Target, YbhB and YbcL: MAEPVPAWLAEALPQAGPEHGRLTVARLGGPDLVGRSGFTLRSAAFSDGDALDPSFTAGEEDAVAPPLEWTAPPAGAMELVLVVEDPHAPGAEPFCHWLVWGLAAQKGQLLEGEVPPRVGKNAFGNSEWLLPDPPQGSDPHDYVFQLFALDLPLVQMPGATREELVAAMKDHVVGVALLTGTFARSDEDFEDWDEGDEG

Starting nanobody (VHH): QVQLVESGGGLVQPGGSLRLSCAASGSFSYIIRAGWYRQAPGEQRESVASMYQDGVTYYADSVKGRFTISRDNAKNTVALQMNSLKPEDTAVYYCHAKIYASGKARDYWGQGTQVTVSS

Structure prediction before any mutation:
């Protein structure tokens, strides 16, 4: 049975609906963790709550992960973990688009298209940025970037699952930074679809 | 190089069933989305069924309740189960997939497989 969205999460995500209670941050976060010690996550390519450029989605041929930057995590942090999820997908679990760890517990960044230190399985079972590709005609989906600061280093090998990391992160989160991008396929996506020579 | 290979077409009596399969092969990361299209002689190609990223499906009104799309990410296959087939389902069926490889999302089409429904 899905848990309701905690009040602290609804404050941190003003557009949150019931489906946002499935996010990893709903399980591992808390009222004093989001933004603790000024820990924030930004992108040079979009503002919090704004649309993702199609170059980070299945909407363009040249598509890669978006750039990210963050401020210093709270004192005592030893490693950062990024989880990117679409809470709008049907089913009990959020749809995981990116699972990244091995990030140094300090101010840092990931450049556009940069390969992170360790990448785990997305919802398709691949260890890559899973391009946003919501159903044609749907309302915009949220893609919630959740950066966790941990008080221990993770030992999981690349290719680990989301649940393996969440289990290791339980009770070790000392800070959280959130960033949301949105995406909806436009009506013109069908007209811009590259079908080649109809072959 | 990436290729889509279709199978499962053929001749079937009205009311019968066929299962079309499409296998993606080659060097790639994953199938972003996939679907089936069909084209009857003298007609424009039409979307029959699509499978979106989160498992949400689309079906043309003419096939709803009779056709079921499924995919197996581990085997990189997409299937179309066609039940209660009618003569108007006669067409060449094409597998389509948008596939991610090496930083590029590109569309691929199969060669087409003929489905003929007649008594």
């Amino acid at each position: 049975m899905a848990e309701p969205v905690p009040a602290w999460l609804a404050e941190a995500l003003p557009q949150a609906g019931p489906e946002h209670g499935r996010l990893t941050v709903a399980r591992l976060g808390g009222p004093d963790l989001v933004g603790r010690s000024g820990f924030t996550l930004r992108s040079a390519a979009f503002s919090d709550g704004d649309a993702l450029d199609p170059s980070f989605t299945a909407g363009e041929e040249d598509a890669v992960a978006p750039p990210l930057e963050w401020t210093a995590p709270p004192a005592g942090a030893m490693e950062l973990v990024l989880v990117v999820e679409d809470p709008h997908a049907p089913g009990a679990e959020p749809f995981c688009h990116w699972l990244v760890w091995g990030l140094a517990a300090q101010k840092g960044q990931l450049l556009e298209g940069e390969v992170p230190p360790r990448v785990g399985k997305n919802a398709f079972g691949n260890s890559e940025w899973l391009l946003p590709d919501p159903p044609q005609g749907s309302d915009p989906h949220d893609y919630v970037f959740q950066l966790f600061a941990l008080d221990l280093p993770l030992v999981q090998m690349p290719g680990a699952t989301r649940e393996e990391l969440v289990a290791a992160m339980k009770d070790h989160v000392v800070g959280v930074a959130l960033l949301t991008g949105t995406f909806a396929r436009s009506d013109e996506d069908f007209e811009d679809w590259d079908e080649g020579d109809e072959g | 190089q990436v290729q889509l290979v279709e199978s499962g077409g053929g001749l079937v009596q009205p009311g019968g069933s066929l299962r079309l399969s499409c296998a993606a092969s080659g060097s790639f990361s994953y199938i972003i989305r996939a679907g089936w299209y069909r084209q009857a002689p003298g007609e424009q190609r039409e979307s029959v069924a699509s499978m979106y990223q989160d498992g949400v499906t689309y079906y043309a009104d003419s096939v709803k309740g009779r056709f079921t799309i499924s995919r197996d990410n581990a085997k990189n296959t997409v299937a179309l189960q066609m039940n209660s087939l009618k003569p108007e389902d006669t067409a060449v069926y094409y597998c389509h997939a948008k596939i991610y490889a090496s930083g590029k999302a590109r569309d691929y089409w199969g060669q087409g497989t003929q489905v003929t429904v007649s008594s």

The site is mostly loops. On the target, it spans an acidic stretch at Glu61 and Asp62, a largely hydrophobic segment from Phe124 to Leu131, nearby Asp133, and a patch around Pro90 and Phe95. Numbering is sequential along each chain, not by an antibody scheme. All structures and binding changes here are computed, not measured. Each mutant is made from the template, the best design so far, and all mutations are in the binder.

What does Tyr52→Phe/Ala105→Val do? In CDR2, Tyr52 rests on target Pro135. In CDR3, Ala105 shares a backbone hydrogen bond with target Glu61.

Result: Predicted binding is stronger, and this mutant becomes the template. Val105 keeps the backbone bond and also packs against Glu61, while Phe52 only grazes target Arg185. Valine's added packing may help, though neither mutation is tested alone.

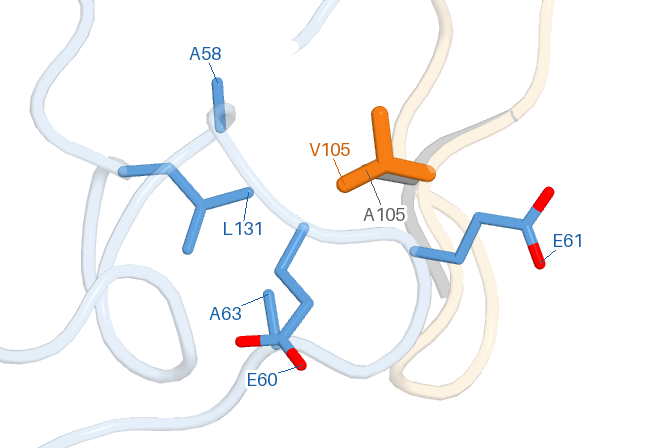
Ala105→Val near target Glu60, Glu61 and Ala63, with the old side chain gray, the new one orange and target residues blue. In every panel, a dashed line is a polar contact in that particular model; the text counts only contacts that most of the models share.

How does Tyr30→Ser/Arg33→Lys in CDR1 fare? Tyr30 lies against target Phe124, Asn126 and Leu130 and hydrogen-bonds to the backbone of Trp129 and Leu131. Binder Arg33 forms a salt bridge with target Asp133, close to the like-charged Arg185.

Result: Predicted binding is far weaker, with no reliable pose. Lysine keeps the charge whereas serine gives up a whole ring, so position 30 is the likelier cause.

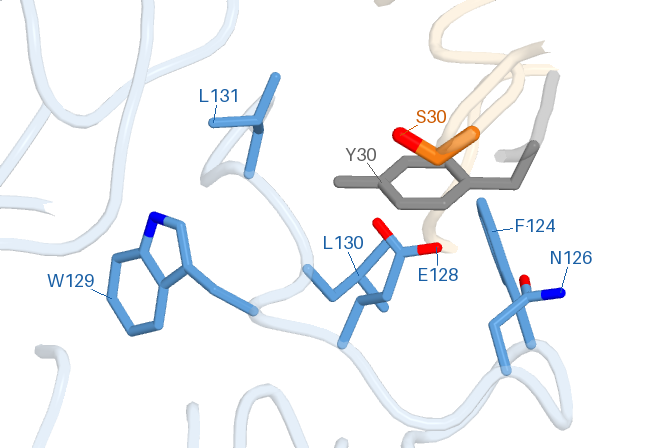
Tyr30→Ser, overlaid on the template's pose, beside target Phe124, Trp129 and Leu131.

What about Tyr100→Phe/Lys104→His in CDR3? Tyr100 contacts target Ala63 and Leu131 and hydrogen-bonds to the Ala63 backbone. Binder Lys104 pairs its charge with target Asp62.

Result: The pair is predicted to impair binding. Phe100 retains only the Leu131 contact, and His104 replaces the salt bridge with a hydrogen bond. Either polar loss could be responsible.

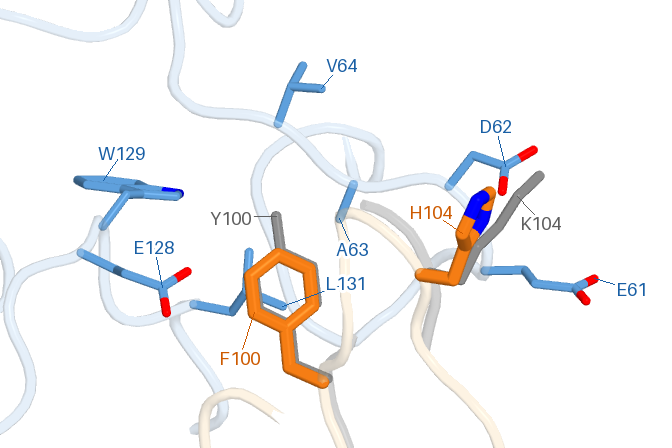
Tyr100→Phe/Lys104→His with target Asp62, Ala63 and Leu131.

What follows from Gln53→Leu? This CDR2 glutamine sits against target Phe95, Phe124 and Asp133, hydrogen-bonding to the backbone of Leu131 and Asp133.

Result: This mutation alone makes predicted binding much weaker, and the binder cannot be placed with confidence. Leucine is similar in size but lacks the amide, suggesting that the hydrogen bonds matter despite the aromatic surroundings.

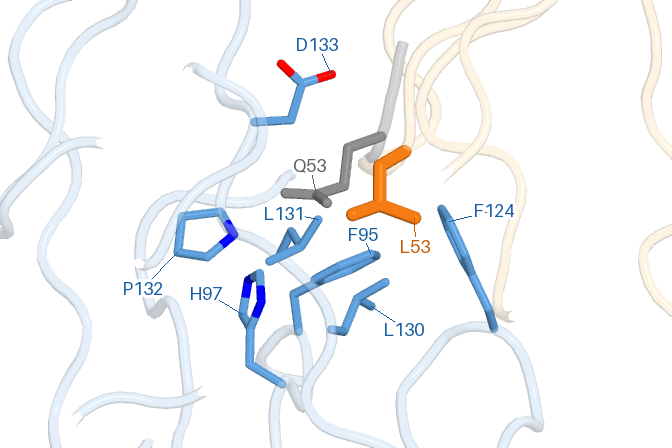
Gln53→Leu, overlaid on the template's pose, among target Phe95, Phe124, Leu131 and Asp133.

How does Asp54→Tyr affect the interface? Asp54, also in CDR2, touches target Ala89, Pro90 and Phe95.

Result: Binding is predicted to improve, and Tyr54 joins the template. It keeps those contacts, reaches target Pro135 and His141, and hydrogen-bonds to Asp86 and His141. A ring probably suits this nonpolar patch better than a carboxylate, while carrying its hydroxyl to polar partners beyond.

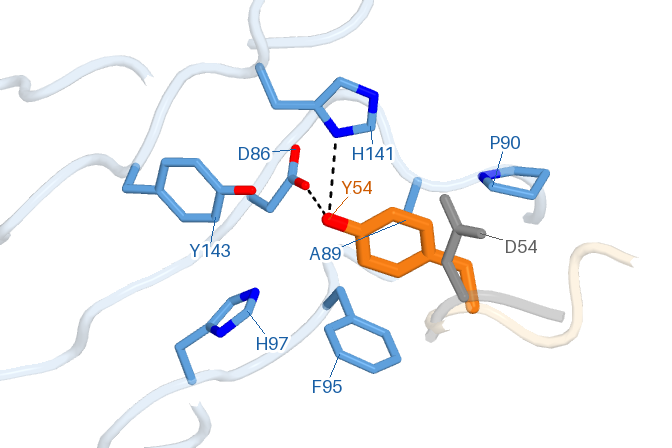
Asp54→Tyr with target Asp86, Pro90, Phe95 and His141.

What does the charge reversal Asp107→Arg bring? In CDR3, Asp107 lies near another negative side chain, target Asp194.

Result: Predicted binding is weaker. Arg107 merely brushes target Asp192 and Trp193, although binder Lys98 gains contacts with target Ala58 and Trp193. The contacts do not explain the decline.

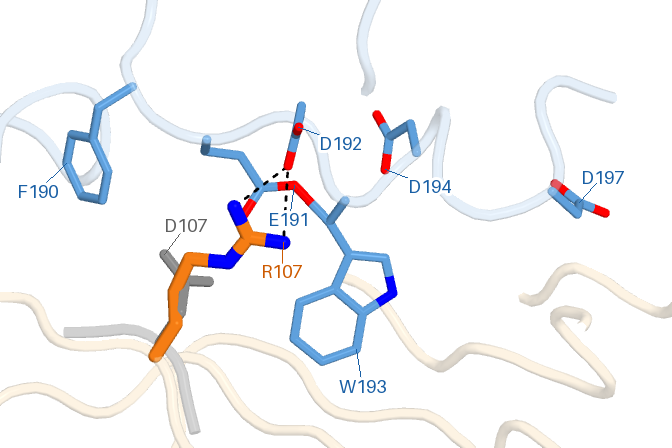
Asp107→Arg near target Asp192, Trp193 and Asp194.

What happens with Tyr100→Gly? The template's tyrosine spans target Ala63 and Leu131, bonding to the backbone of the former.

Result: Predicted binding falls sharply, and no dependable pose emerges. The drop exceeds that of the Phe100 mutant, so side-chain bulk probably contributes. Glycine may also loosen CDR3.

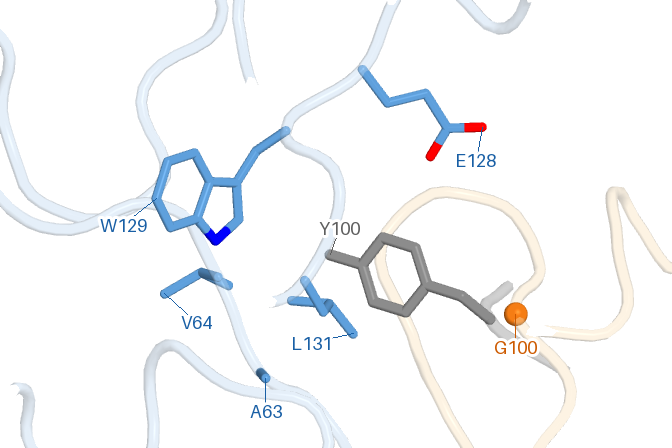
Tyr100→Gly beside target Ala63, Trp129 and Leu131.

How does Tyr30→His/Val105→Tyr compare? Tyr30 engages the target segment from Phe124 to Leu131, and binder Val105 has both packing and a backbone bond with target Glu61.

Result: The mutant is predicted to bind far more weakly, and its placement is uncertain. Histidine may be too short to make tyrosine's hydrogen bonds, or Tyr105 may crowd the acidic loop.

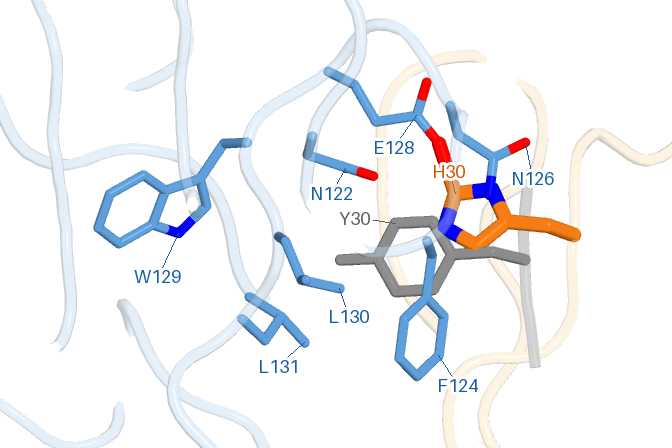
Tyr30→His with target Phe124, Asn126, Trp129 and Leu131.

What comes of Phe52→Asp/Lys98→Arg? Both old residues make only glancing contact, Phe52 with target Arg185 and CDR3's Lys98 with target Ala58.

Result: Predicted binding is stronger, and both mutations enter the template. Arg98 hydrogen-bonds to the Ala58 backbone, Asp52 skims target Pro135, and binder Gln53 regains packing on target Phe124 that was lost when Tyr54 arrived. Arginine's longer reach may explain the gain, but its share is not isolated.

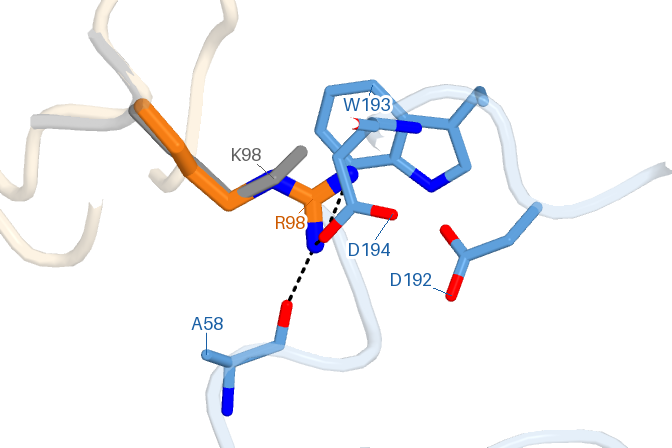
Lys98→Arg near target Ala58 and Trp193.

What is the effect of Ser29→Leu/Tyr30→Leu? In CDR1, Ser29 hydrogen-bonds to target Glu128, and its neighbour Tyr30 to the target backbone at Trp129 and Leu131.

Result: The mutations are predicted to impair binding severely, and the pose shifts. Leu29 finds no lasting partner, Leu30 touches only target Phe124, and binder Tyr100 loses its bond to target Ala63. The CDR1 hydrogen bonds may help position the whole binder.

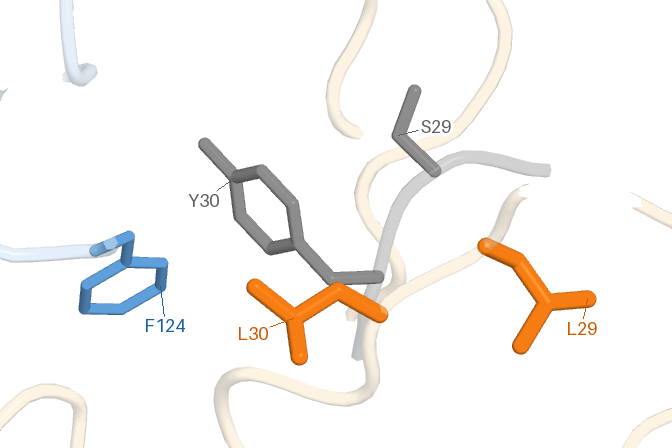
Ser29→Leu/Tyr30→Leu beside target Phe124, with the template overlaid on the mutant's pose.

Where does Ile31→Pro/Tyr100→Phe lead? Ile31 in CDR1 scarcely reaches target Phe124, while binder Tyr100 contacts target Ala63 and Leu131.

Result: Predicted binding weakens. Pro31 is as marginal as the isoleucine, and Phe100 again keeps Leu131 but loses Ala63. The recurrence points to the missing hydroxyl, although proline could also contribute.

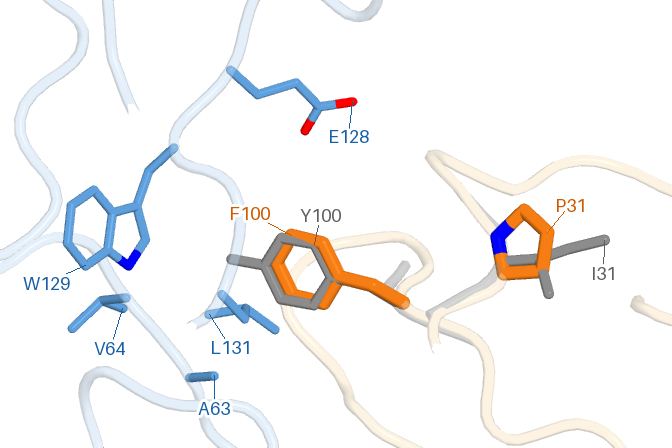
Ile31→Pro/Tyr100→Phe with target Ala63, Trp129 and Leu131.

How does Arg33→Glu/Lys104→Gln turn out? In this template, Arg33 forms salt bridges with target Asp133 and Glu195, and binder Lys104 forms one with target Asp62.

Result: Much weaker binding is predicted, without a trustworthy pose. Glutamate is probably repelled by the carboxylates that arginine paired with, and neutral glutamine cannot form lysine's salt bridge.

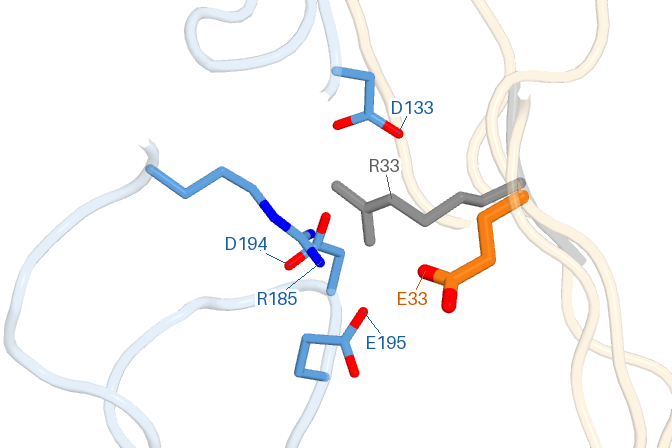
Arg33→Glu, overlaid on the template's pose, near target Asp133, Arg185 and Glu195.

What does Val56→Gln/Tyr100→Ile change? Val56 in CDR2 lightly touches target Pro90, and binder Tyr100 bridges target Ala63 and Leu131.

Result: Predicted binding is weaker. Gln56 settles against Pro90, but Ile100 loses Ala63 and hardly meets Leu131. Binder Ser29 and Tyr30 also lose hydrogen bonds, to target Glu128 and Trp129 respectively, so Tyr100 may help keep CDR1 seated.

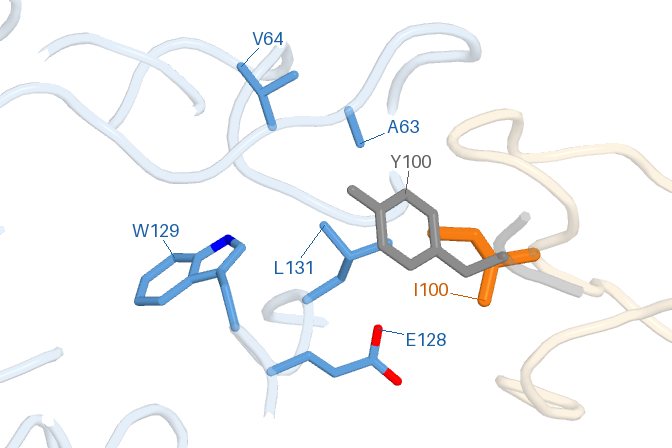
Tyr100→Ile beside target Ala63, Glu128, Trp129 and Leu131.

And Tyr30→Phe/Tyr58→Asp? Tyr30 combines ring packing with hydrogen bonds to the target backbone, whereas Tyr58 in CDR2 just grazes target Pro135.

Result: Predicted binding drops steeply. Phe30 still lies on target Phe124 and Leu130 but loses Asn126 and the backbone bonds, and binder Asp58 has no consistent contact. Since Tyr58 was peripheral, the lost hydroxyl at 30 is the likelier cause, though added negative charge may also count.

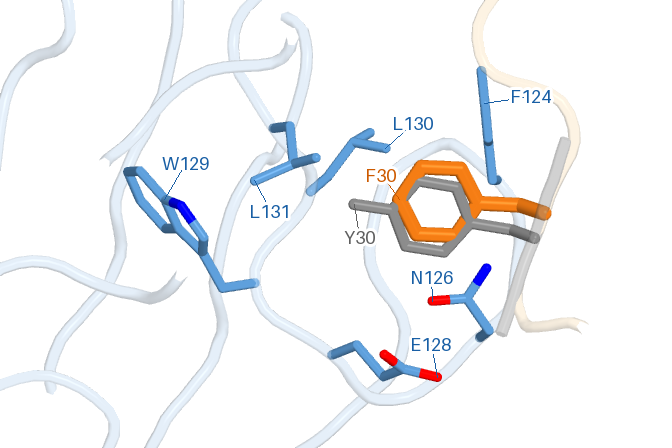
Tyr30→Phe with target Phe124, Asn126, Trp129 and Leu130.

How does Tyr54→Ser/Val105→Leu perform? Tyr54 covers the patch around target Phe95 and bonds to Asp86 and His141. Binder Val105 lies along target Glu61.

Result: Predicted binding is far weaker, leaving no convincing pose. Serine presumably cannot fill the patch or reach those polar partners, and leucine may fit the backbone pairing less well than β-branched valine.

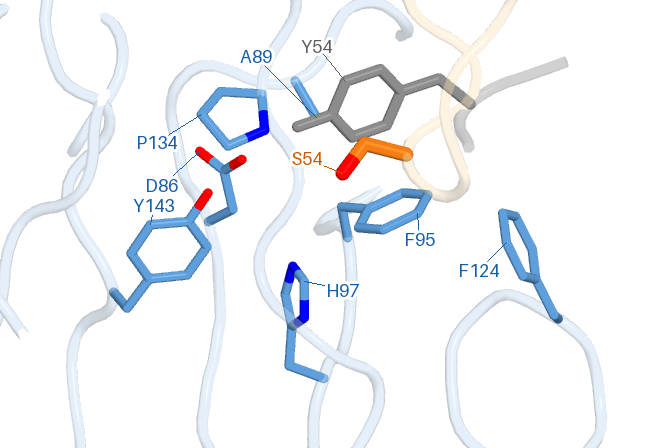
Tyr54→Ser near target Asp86, Ala89 and Phe95.

What does Val105→Tyr/Asp107→Val do in CDR3? Val105 pairs with target Glu61, while binder Asp107 has only faint contact with target Trp193 and Asp194.

Result: The pair is predicted to impair binding greatly, and the pose is unresolved. Every mutant with a residue larger than valine at 105 fares badly, hinting at limited room, but each carries a second mutation.

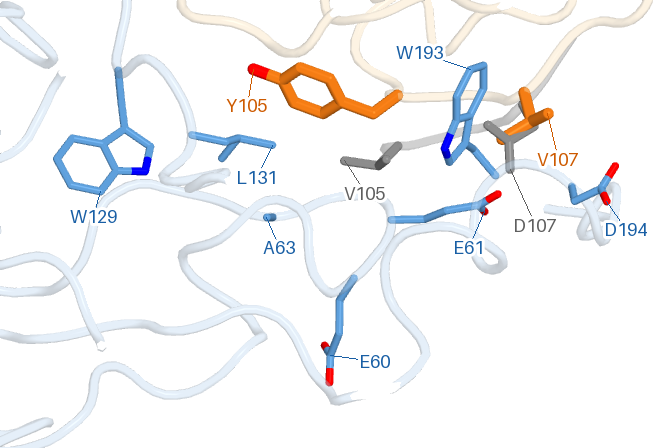
Val105→Tyr/Asp107→Val with target Glu60, Glu61, Trp193 and Asp194.

The best design carries Tyr52→Asp/Asp54→Tyr/Lys98→Arg/Ala105→Val. Its predicted binding is far stronger than the starting nanobody's, and its interface is modelled with confidence.

Final sequence: QVQLVESGGGLVQPGGSLRLSCAASGSFSYIIRAGWYRQAPGEQRESVASMDQYGVTYYADSVKGRFTISRDNAKNTVALQMNSLKPEDTAVYYCHARIYASGKVRDYWGQGTQVTVSS

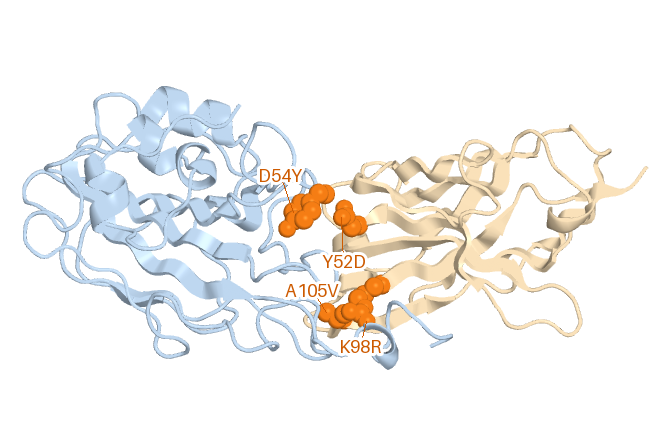
The final complex, with the target pale blue, the binder pale orange and side chains that differ from the start as orange spheres.

Against this target, the predictions favor side chains that both pack and hydrogen-bond. Binder Tyr30, Gln53 and Tyr100 bond to exposed target backbone while covering nonpolar surface, and Tyr54 covers the target's Phe95 patch while reaching Asp86 and His141. Around them, the favored binder has positive Arg33 and Lys104 facing target carboxylates, Arg98 reaching the backbone of target Ala58, and a compact valine at 105, although these preferences rest on paired mutations.

The predictions argue against removing the hydroxyls or rings of those tyrosines, replacing Gln53 with a nonpolar residue, giving up the salt bridges and, less certainly, enlarging position 105 beyond valine. Nor does an acidic target reward positive charge everywhere: arginine at binder position 107 finds no salt bridge and is predicted to impair binding.